Client: The target is a glutaredoxin from Georgenia, possibly one domain of it, with this sequence: MTTRITIVTTPVCHFQEEVRQTLDALARDYPLEVREVALDSREGHALVNAHRPAMMPLVLVDDVYLSEGPLARRSLEGLLLARHEAVPAGR

The starting nanobody, numbered sequentially along its chain, is: EVQLVESGGGLVQAGDSLRLSCTASGRLSSDYLMAWFRQAPGKEREFVSVILMKNGVTDYADSVRGRFSISADSAKNTVYLQMNSLKPEDTAVYYCAVLDLKDVDGSSRLSAFRHWGQGTQVTVSS

The two are predicted to dock like this:
Amino acid sequence: MTTRITIVTTPVCHFQEEVRQTLDALARDYPLEVREVALDSREGHALVNAHRPAMMPLVLVDDVYLSEGPLARRSLEGLLLARHEAVPAGR
Amino acid sequence: EVQLVESGGGLVQAGDSLRLSCTASGRLSSDYLMAWFRQAPGKEREFVSVILMKNGVTDYADSVRGRFSISADSAKNTVYLQMNSLKPEDTAVYYCAVLDLKDVDGSSRLSAFRHWGQGTQVTVSS
């Protein structure tokens, strides 16, 4: 099952490249679909108005707020582990 | 060691609601998540919902999104699963599980849920 990540970005953002690199690394182990939404777009404005982040980028997981600014990597990895927990037969 | 105690299962009719609870005790850091899984007869265990106990961030399986709601009382190390608009296909044993985020190390093969409740039966008749 693919986990959908939405990242709301600006042209100038301190954490943005680190967030992209982390998502790329996680995509090697989990089925992720990452889409970037420019803040200066209709959808970007709607997402910022809904979540009111104090820092960029804003990151959503399956349309639910995860983080703003630095990526909460362990939190995201934990959510992915839960969604993709290997289910041992008969355990 | 971590212990999990589930409650709230039962027999209900389609369209009814149930609320499950699960309390974790034992040695956990301040940063952990709790999750619900379920296993129907003859099927593999599947993810239902998860909550990060520290900040309340949640996620759901697509099959329950909009009908089930997970919440937490972090002071009591307790998670709840509110199950609304229940369907016969929701019939399963529901398991609570916990993952301490201090144990997540960036390798998915070694970071697995190790602490599970005994499960609580939910049966939805038509």

Where does it sit?

Consultant: Mainly along the target's helical stretch from Arg74 to Glu85. The binder's CDR3 covers the Arg74 and Glu77 end, its CDR2 lies against Ser75 and Leu79, and its framework Phe37 and Phe47 flank the target's Ala82. All structures and outcomes here are computed predictions, with nothing measured experimentally.

Client: With that as the reference, what does serine 108 to isoleucine in CDR3 do?

Consultant: Predicted binding is reduced. Serine rests against the target's Tyr30, and isoleucine also reaches Asp29. A greasy group may be a poor neighbour for that carboxylate. Serine stays.

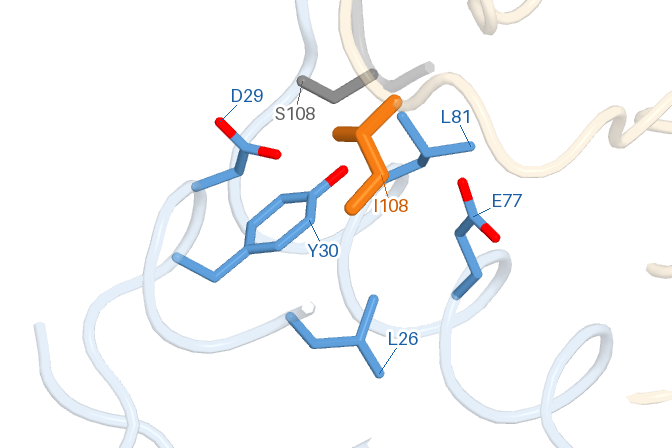
Serine 108 to isoleucine near the target's Asp29 and Tyr30, with the old side chain gray, the new one orange and target residues blue. Each close-up shows one of several predicted models, with close polar atoms joined by dashes; the description keeps to bonds found in a majority of the models.

Client: What about leucine 33 to aspartate, leucine 99 to histidine, valine 104 to aspartate and serine 108 to valine?

Consultant: That design is expected to be a much weaker binder, and it has no reliable placement. In the reference, Leu33 in CDR1 covers the target's Gly78, while CDR3's Leu99, Val104 and Ser108 meet Leu81, Glu77 and Tyr30 respectively. Making three hydrophobic contacts polar, including an acid beside Glu77, is plausibly costly.

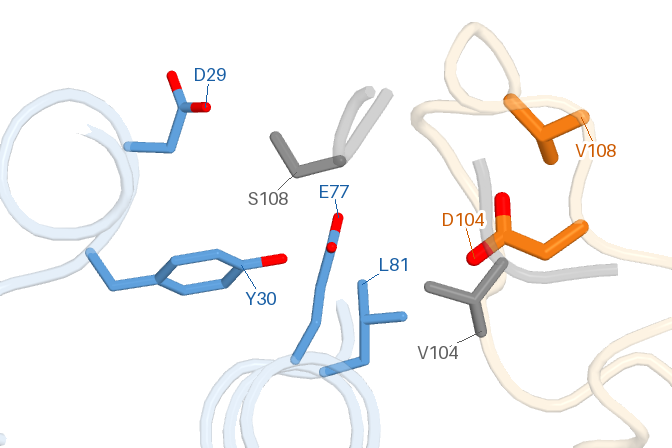
Valine 104 to aspartate and serine 108 to valine, overlaid on the reference pose near the target's Tyr30 and Glu77.

Client: And lysine 102 to isoleucine with glycine 106 to tyrosine, both in CDR3?

Consultant: Predicted affinity falls. Lys102 only grazes the target's Arg74, and isoleucine makes no lasting contact. Gly106 has a backbone hydrogen bond to the target's Glu77, which tyrosine exchanges for packing. That may be a poor trade, though either mutation could be responsible.

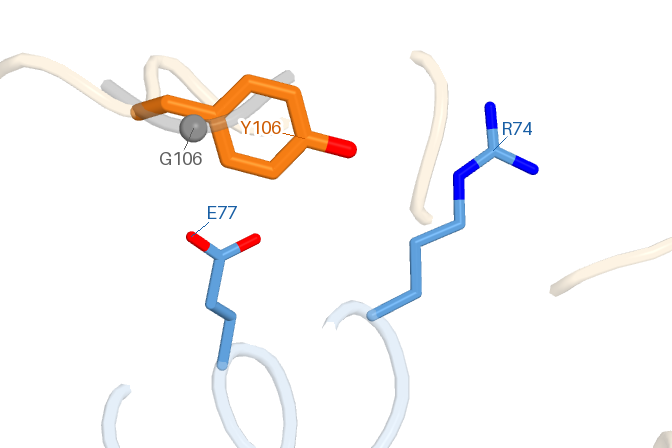
Glycine 106 to tyrosine, with the target's Arg74 and Glu77.

Client: Suppose we combine leucine 33 to valine, valine 50 to tyrosine, aspartate 59 to glutamate and glycine 106 to arginine.

Consultant: This is predicted to weaken binding sharply, leaving the pose uncertain. In CDR2, Val50 fits against the target's Leu79 and Ala82, where tyrosine may be too large, and glutamate keeps Asp59's negative charge near the target's Asp62. The residues touching Gly78 and Glu77 change too, so the cause is unresolved.

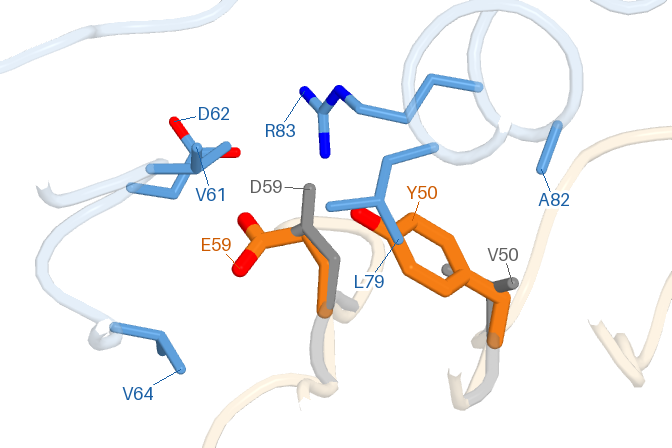
Valine 50 to tyrosine and aspartate 59 to glutamate, superimposed on the reference pose near the target's Asp62, Leu79, Ala82 and Arg83.

Client: How about leucine 99 to tryptophan with phenylalanine 113 to leucine?

Consultant: Expect a weaker binder, with no dependable model of the complex. These CDR3 residues lie along the helix, Leu99 on the target's Leu81 and Phe113 on Ala82 and Glu85. Tryptophan might crowd that surface, but this pair cannot separate the two effects.

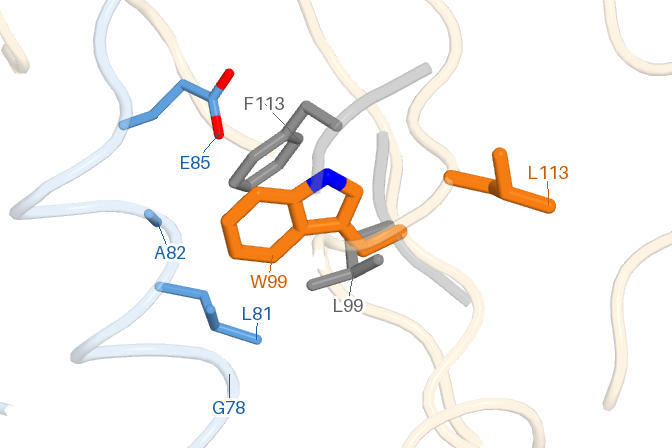
Leucine 99 to tryptophan and phenylalanine 113 to leucine, with the target's Leu81, Ala82 and Glu85.

Client: What comes of valine 104 to glutamine with alanine 112 to glycine?

Consultant: Predicted binding is essentially unchanged. Glutamine gives up valine's packing on the target's Glu77 and just brushes Arg74, while position 112 in CDR3 remains peripheral. The binder's Leu110 now packs against Glu77 and hydrogen bonds to it through the backbone, perhaps compensating. Neither mutation is kept.

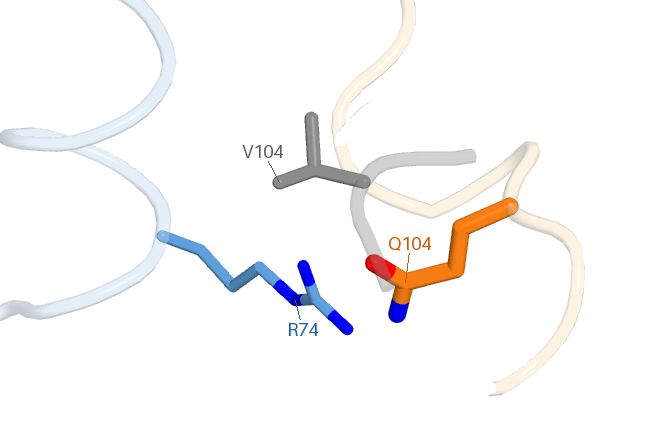
Valine 104 to glutamine near the target's Arg74, with the old binder overlaid on the new pose.

Client: And leucine 33 to arginine with serine 107 to asparagine?

Consultant: Predicted affinity drops steeply, and the binder finds no convincing position. Ser107 in CDR3 has no stable target contact, so suspicion falls on position 33. The target's Gly78 offers a flat patch that leucine can cover, whereas arginine would probably bury a charge there.

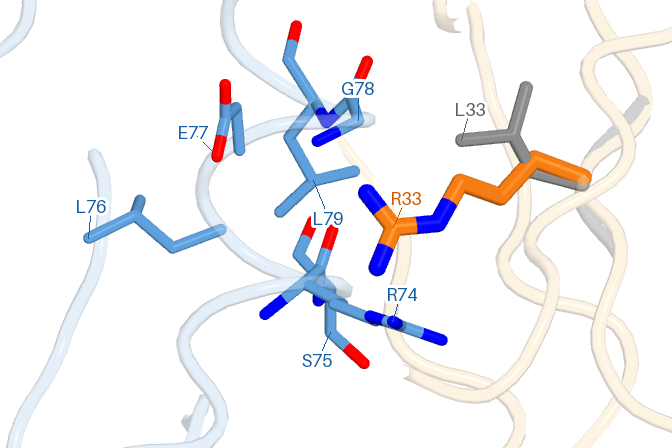
Leucine 33 to arginine, placed on the reference pose beside the target's Arg74 to Leu79.

Client: What happens with leucine 101 to glutamate and serine 111 to phenylalanine, both in CDR3?

Consultant: Predicted binding is greatly reduced, and the new contacts are uncertain. Leu101 lies against the target's Arg74. An acid might seem a natural partner, but arginine also has a hydrocarbon stem that suits leucine. Ser111 only skims the target's Leu81, and a ring there could also interfere.

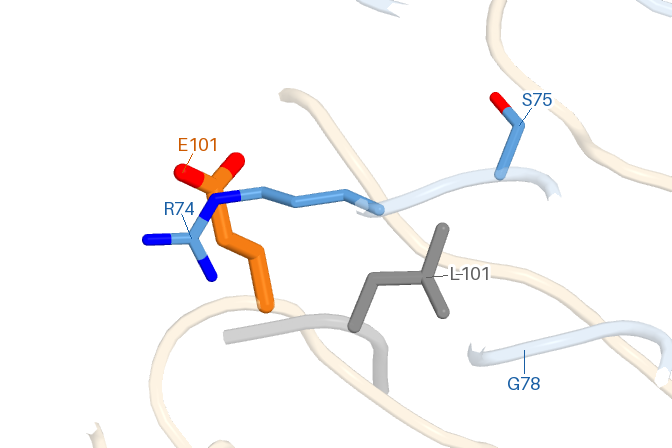
Leucine 101 to glutamate, with the target's Arg74, Ser75 and Gly78.

Client: What about serine 108 to threonine alone?

Consultant: Predicted affinity holds about level. Threonine loses the contact with the target's Tyr30, while the binder's Arg109 gains a salt bridge to Asp29, possibly offsetting it. The starting design remains the reference.

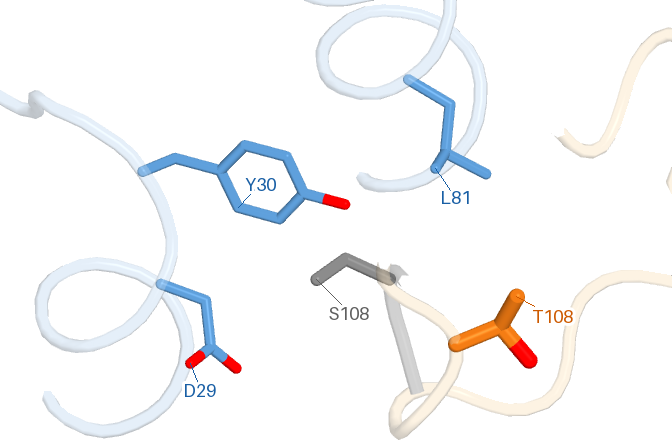
Serine 108 to threonine, with the target's Asp29, Tyr30 and Leu81.

Client: And leucine 52 to glycine with phenylalanine 113 to tyrosine?

Consultant: It is expected to be a far weaker binder, without a trustworthy pose. Glycine removes the CDR2 side chain covering the target's Ser75 and Leu79, and tyrosine adds a hydroxyl to the ring lying on Ala82 and Glu85. Either lost packing or crowding could explain it.

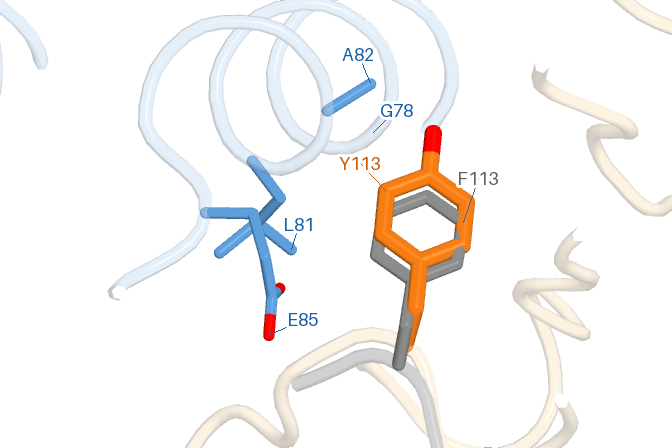
Phenylalanine 113 to tyrosine, overlaid on the reference pose near the target's Ala82 and Glu85.

Client: How does aspartate 59 to methionine fare?

Consultant: Predicted binding is improved. The aspartate forms a salt bridge with the target's Arg83, but also sits close to the target's like-charged Asp62. Methionine keeps contact with Arg83 and reaches Leu79. Relief from repulsion and added hydrophobic packing apparently outweigh the lost salt bridge. This becomes the reference.

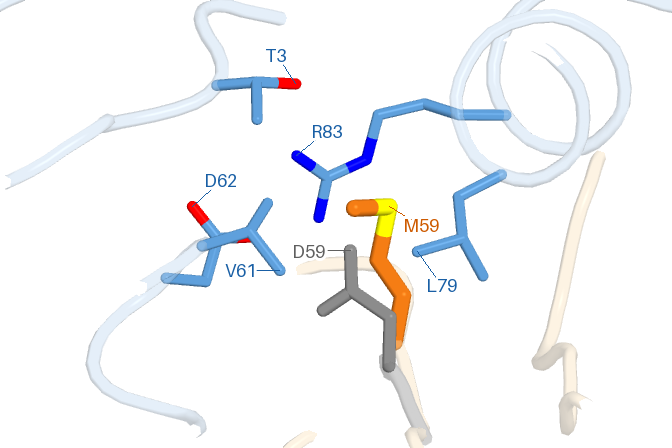
Aspartate 59 to methionine, with the target's Asp62, Leu79 and Arg83.

Client: What about leucine 33 to proline, leucine 101 to glutamine, leucine 110 to tyrosine and alanine 112 to serine?

Consultant: Predicted affinity falls a long way. Proline still covers the target's Gly78 and tyrosine gains Leu81, but glutamine and serine loosen their hold on Arg74 and Leu81 respectively. The binder shifts, losing backbone hydrogen bonds from its Tyr60 to Arg83 and its Val104 to Arg74, which may outweigh any new packing.

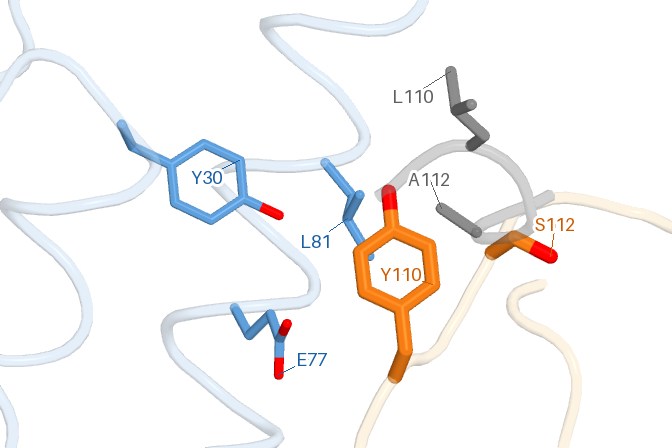
Leucine 110 to tyrosine and alanine 112 to serine near the target's Glu77 and Leu81, with the old binder superimposed on the new pose.

Client: And leucine 101 to glycine by itself?

Consultant: That is predicted to weaken binding greatly. Glycine replaces packing on the target's Arg74 with a backbone hydrogen bond, but Val104 loses its own bond to that arginine. The binder's Leu52 also leaves Leu79, and Phe113 leaves Glu85. Despite some new contacts elsewhere, this suggests that leucine supports the wider interface, perhaps by shaping CDR3.

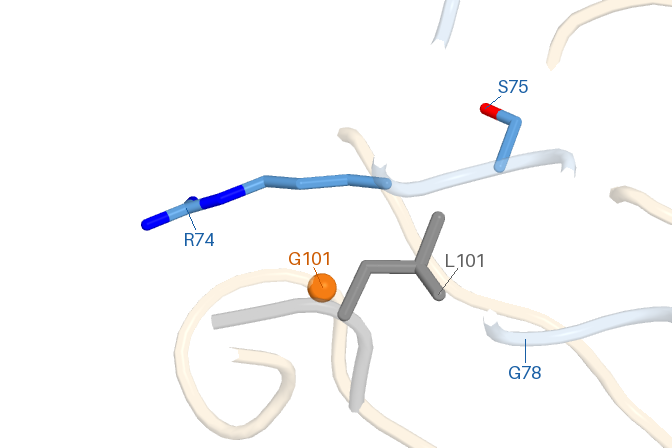
Leucine 101 to glycine, with the target's Arg74, Ser75 and Gly78.

Client: What does leucine 52 to isoleucine with phenylalanine 113 to leucine give?

Consultant: It is expected to be a stronger binder. Isoleucine preserves the contacts with the target's Ser75 and Leu79. Leu113 still packs on Ala82 and Glu85 and adds a backbone hydrogen bond to Glu85, perhaps because a smaller side chain allows a closer approach. Leu101 eases away from Arg74. Neither mutation earns sole credit, but the earlier loss involving Leu113 now points more toward Trp99. Both enter the reference.

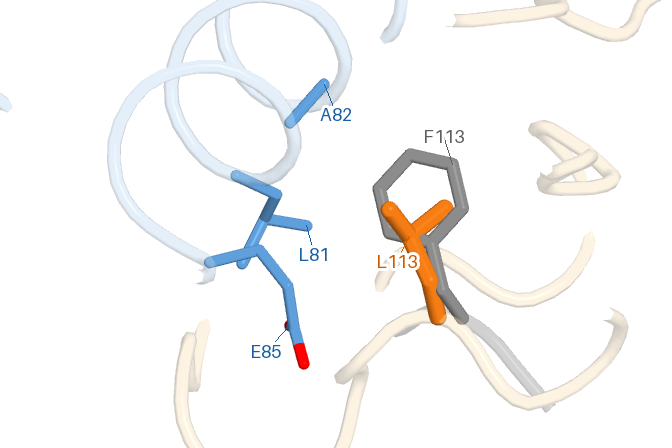
Phenylalanine 113 to leucine, with the target's Leu81, Ala82 and Glu85.

Client: And leucine 110 to isoleucine?

Consultant: Predicted binding stays about the same. Neither side chain holds a lasting contact with the target. The binder's Ser108 gains a backbone hydrogen bond to the target's Glu77, without evident benefit, so the reference stands.

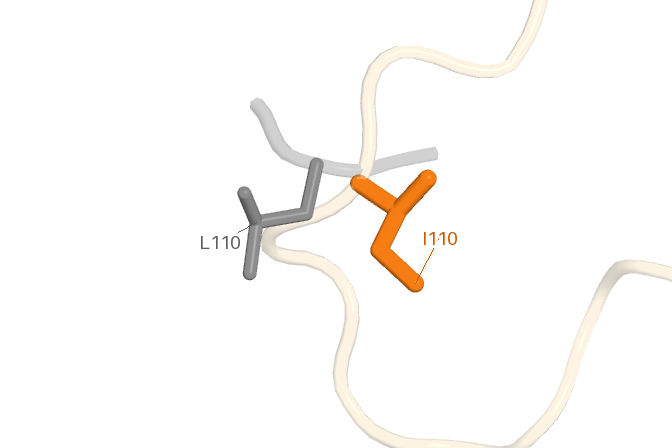
Leucine 110 to isoleucine, with no target residue near enough to draw.

Client: What about asparagine 55 to serine, aspartate 105 to glycine, serine 108 to glycine and leucine 110 to isoleucine?

Consultant: Predicted affinity rises. Ile110 now packs on the target's Leu81, and Gly105 lightly touches Glu77. Position 55 in CDR2 and position 108 lose faint contacts with Ser75 and Tyr30. Since Ile110 alone makes no difference, the glycines may let CDR3 settle differently, and removing an acid near Glu77 may help. All four join the reference.

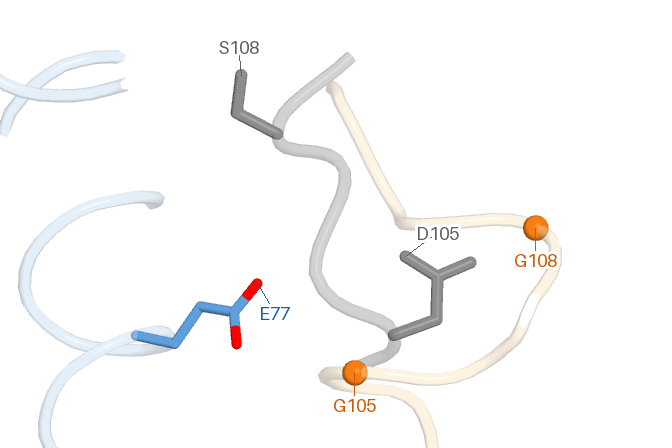
Serine 108 to glycine and aspartate 105 to glycine near the target's Glu77, with the old binder overlaid on the new pose.

Client: And alanine 35 to proline, leucine 99 to glutamate, leucine 101 to aspartate and leucine 113 to tyrosine?

Consultant: Predicted binding is sharply reduced. Pro35 in CDR1 presses closer to the target's Ala82, Glu99 forms a salt bridge with Arg74, and Asp101 merely grazes that arginine. Tyr113 hydrogen bonds to Gly78's backbone but gives up Glu85. The binder shifts, so its Val57 leaves Leu66 and its Val104 leaves Arg74 and Glu77. The new polar contacts apparently cannot repay those losses.

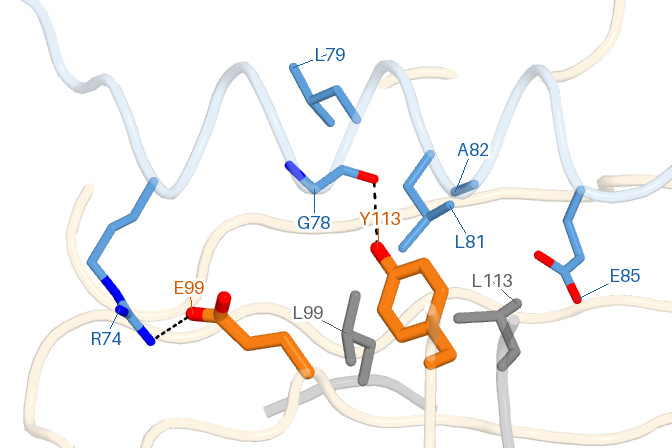
Leucine 113 to tyrosine and leucine 99 to glutamate, with the target's Arg74, Gly78, Ala82 and Glu85.

Client: Which design is best overall?

Consultant: The one carrying Ile52, Ser55, Met59, Gly105, Gly108, Ile110 and Leu113. It is expected to be a much stronger binder than the start, and its interface is modelled with confidence: EVQLVESGGGLVQAGDSLRLSCTASGRLSSDYLMAWFRQAPGKEREFVSVIIMKSGVTMYADSVRGRFSISADSAKNTVYLQMNSLKPEDTAVYYCAVLDLKDVGGSGRISALRHWGQGTQVTVSS

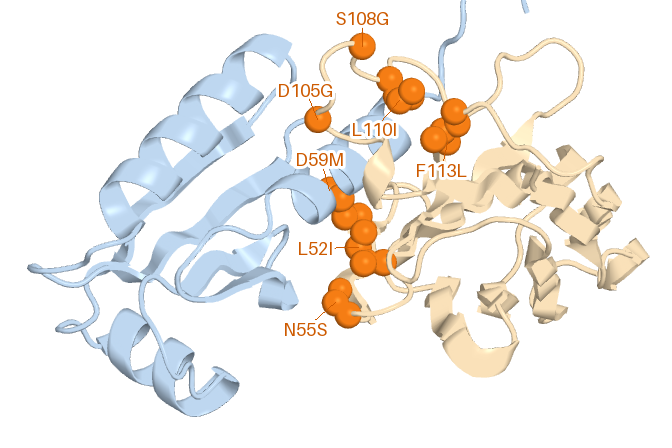
The final complex, with the target pale blue, the binder pale orange and side chains differing from the start as orange spheres.

Client: So what does this target want from a binder?

Consultant: The predictions favor hydrophobic coverage of its helix: the binder's Leu33 on Gly78, Val50 and Ile52 on Leu79, Phe37 and Phe47 around Ala82, and Ile110 and Leu113 on Leu81. Position 59 does better with methionine, packing on Thr3, Leu79 and Arg83, than with an acid beside the target's Asp62. Backbone hydrogen bonds from Tyr60 to Arg83, Val104 to Arg74 and Leu113 to Glu85 accompany this packing, along with a salt bridge from Arg109 to Asp29.

They also favor keeping Leu101, even though its direct contact fades, and avoiding isoleucine at 108. Charges at 33, 99 or 101, tryptophan at 99, glycine at 52 and tyrosine at 50 or 113 look risky, though that evidence comes only from combined mutations.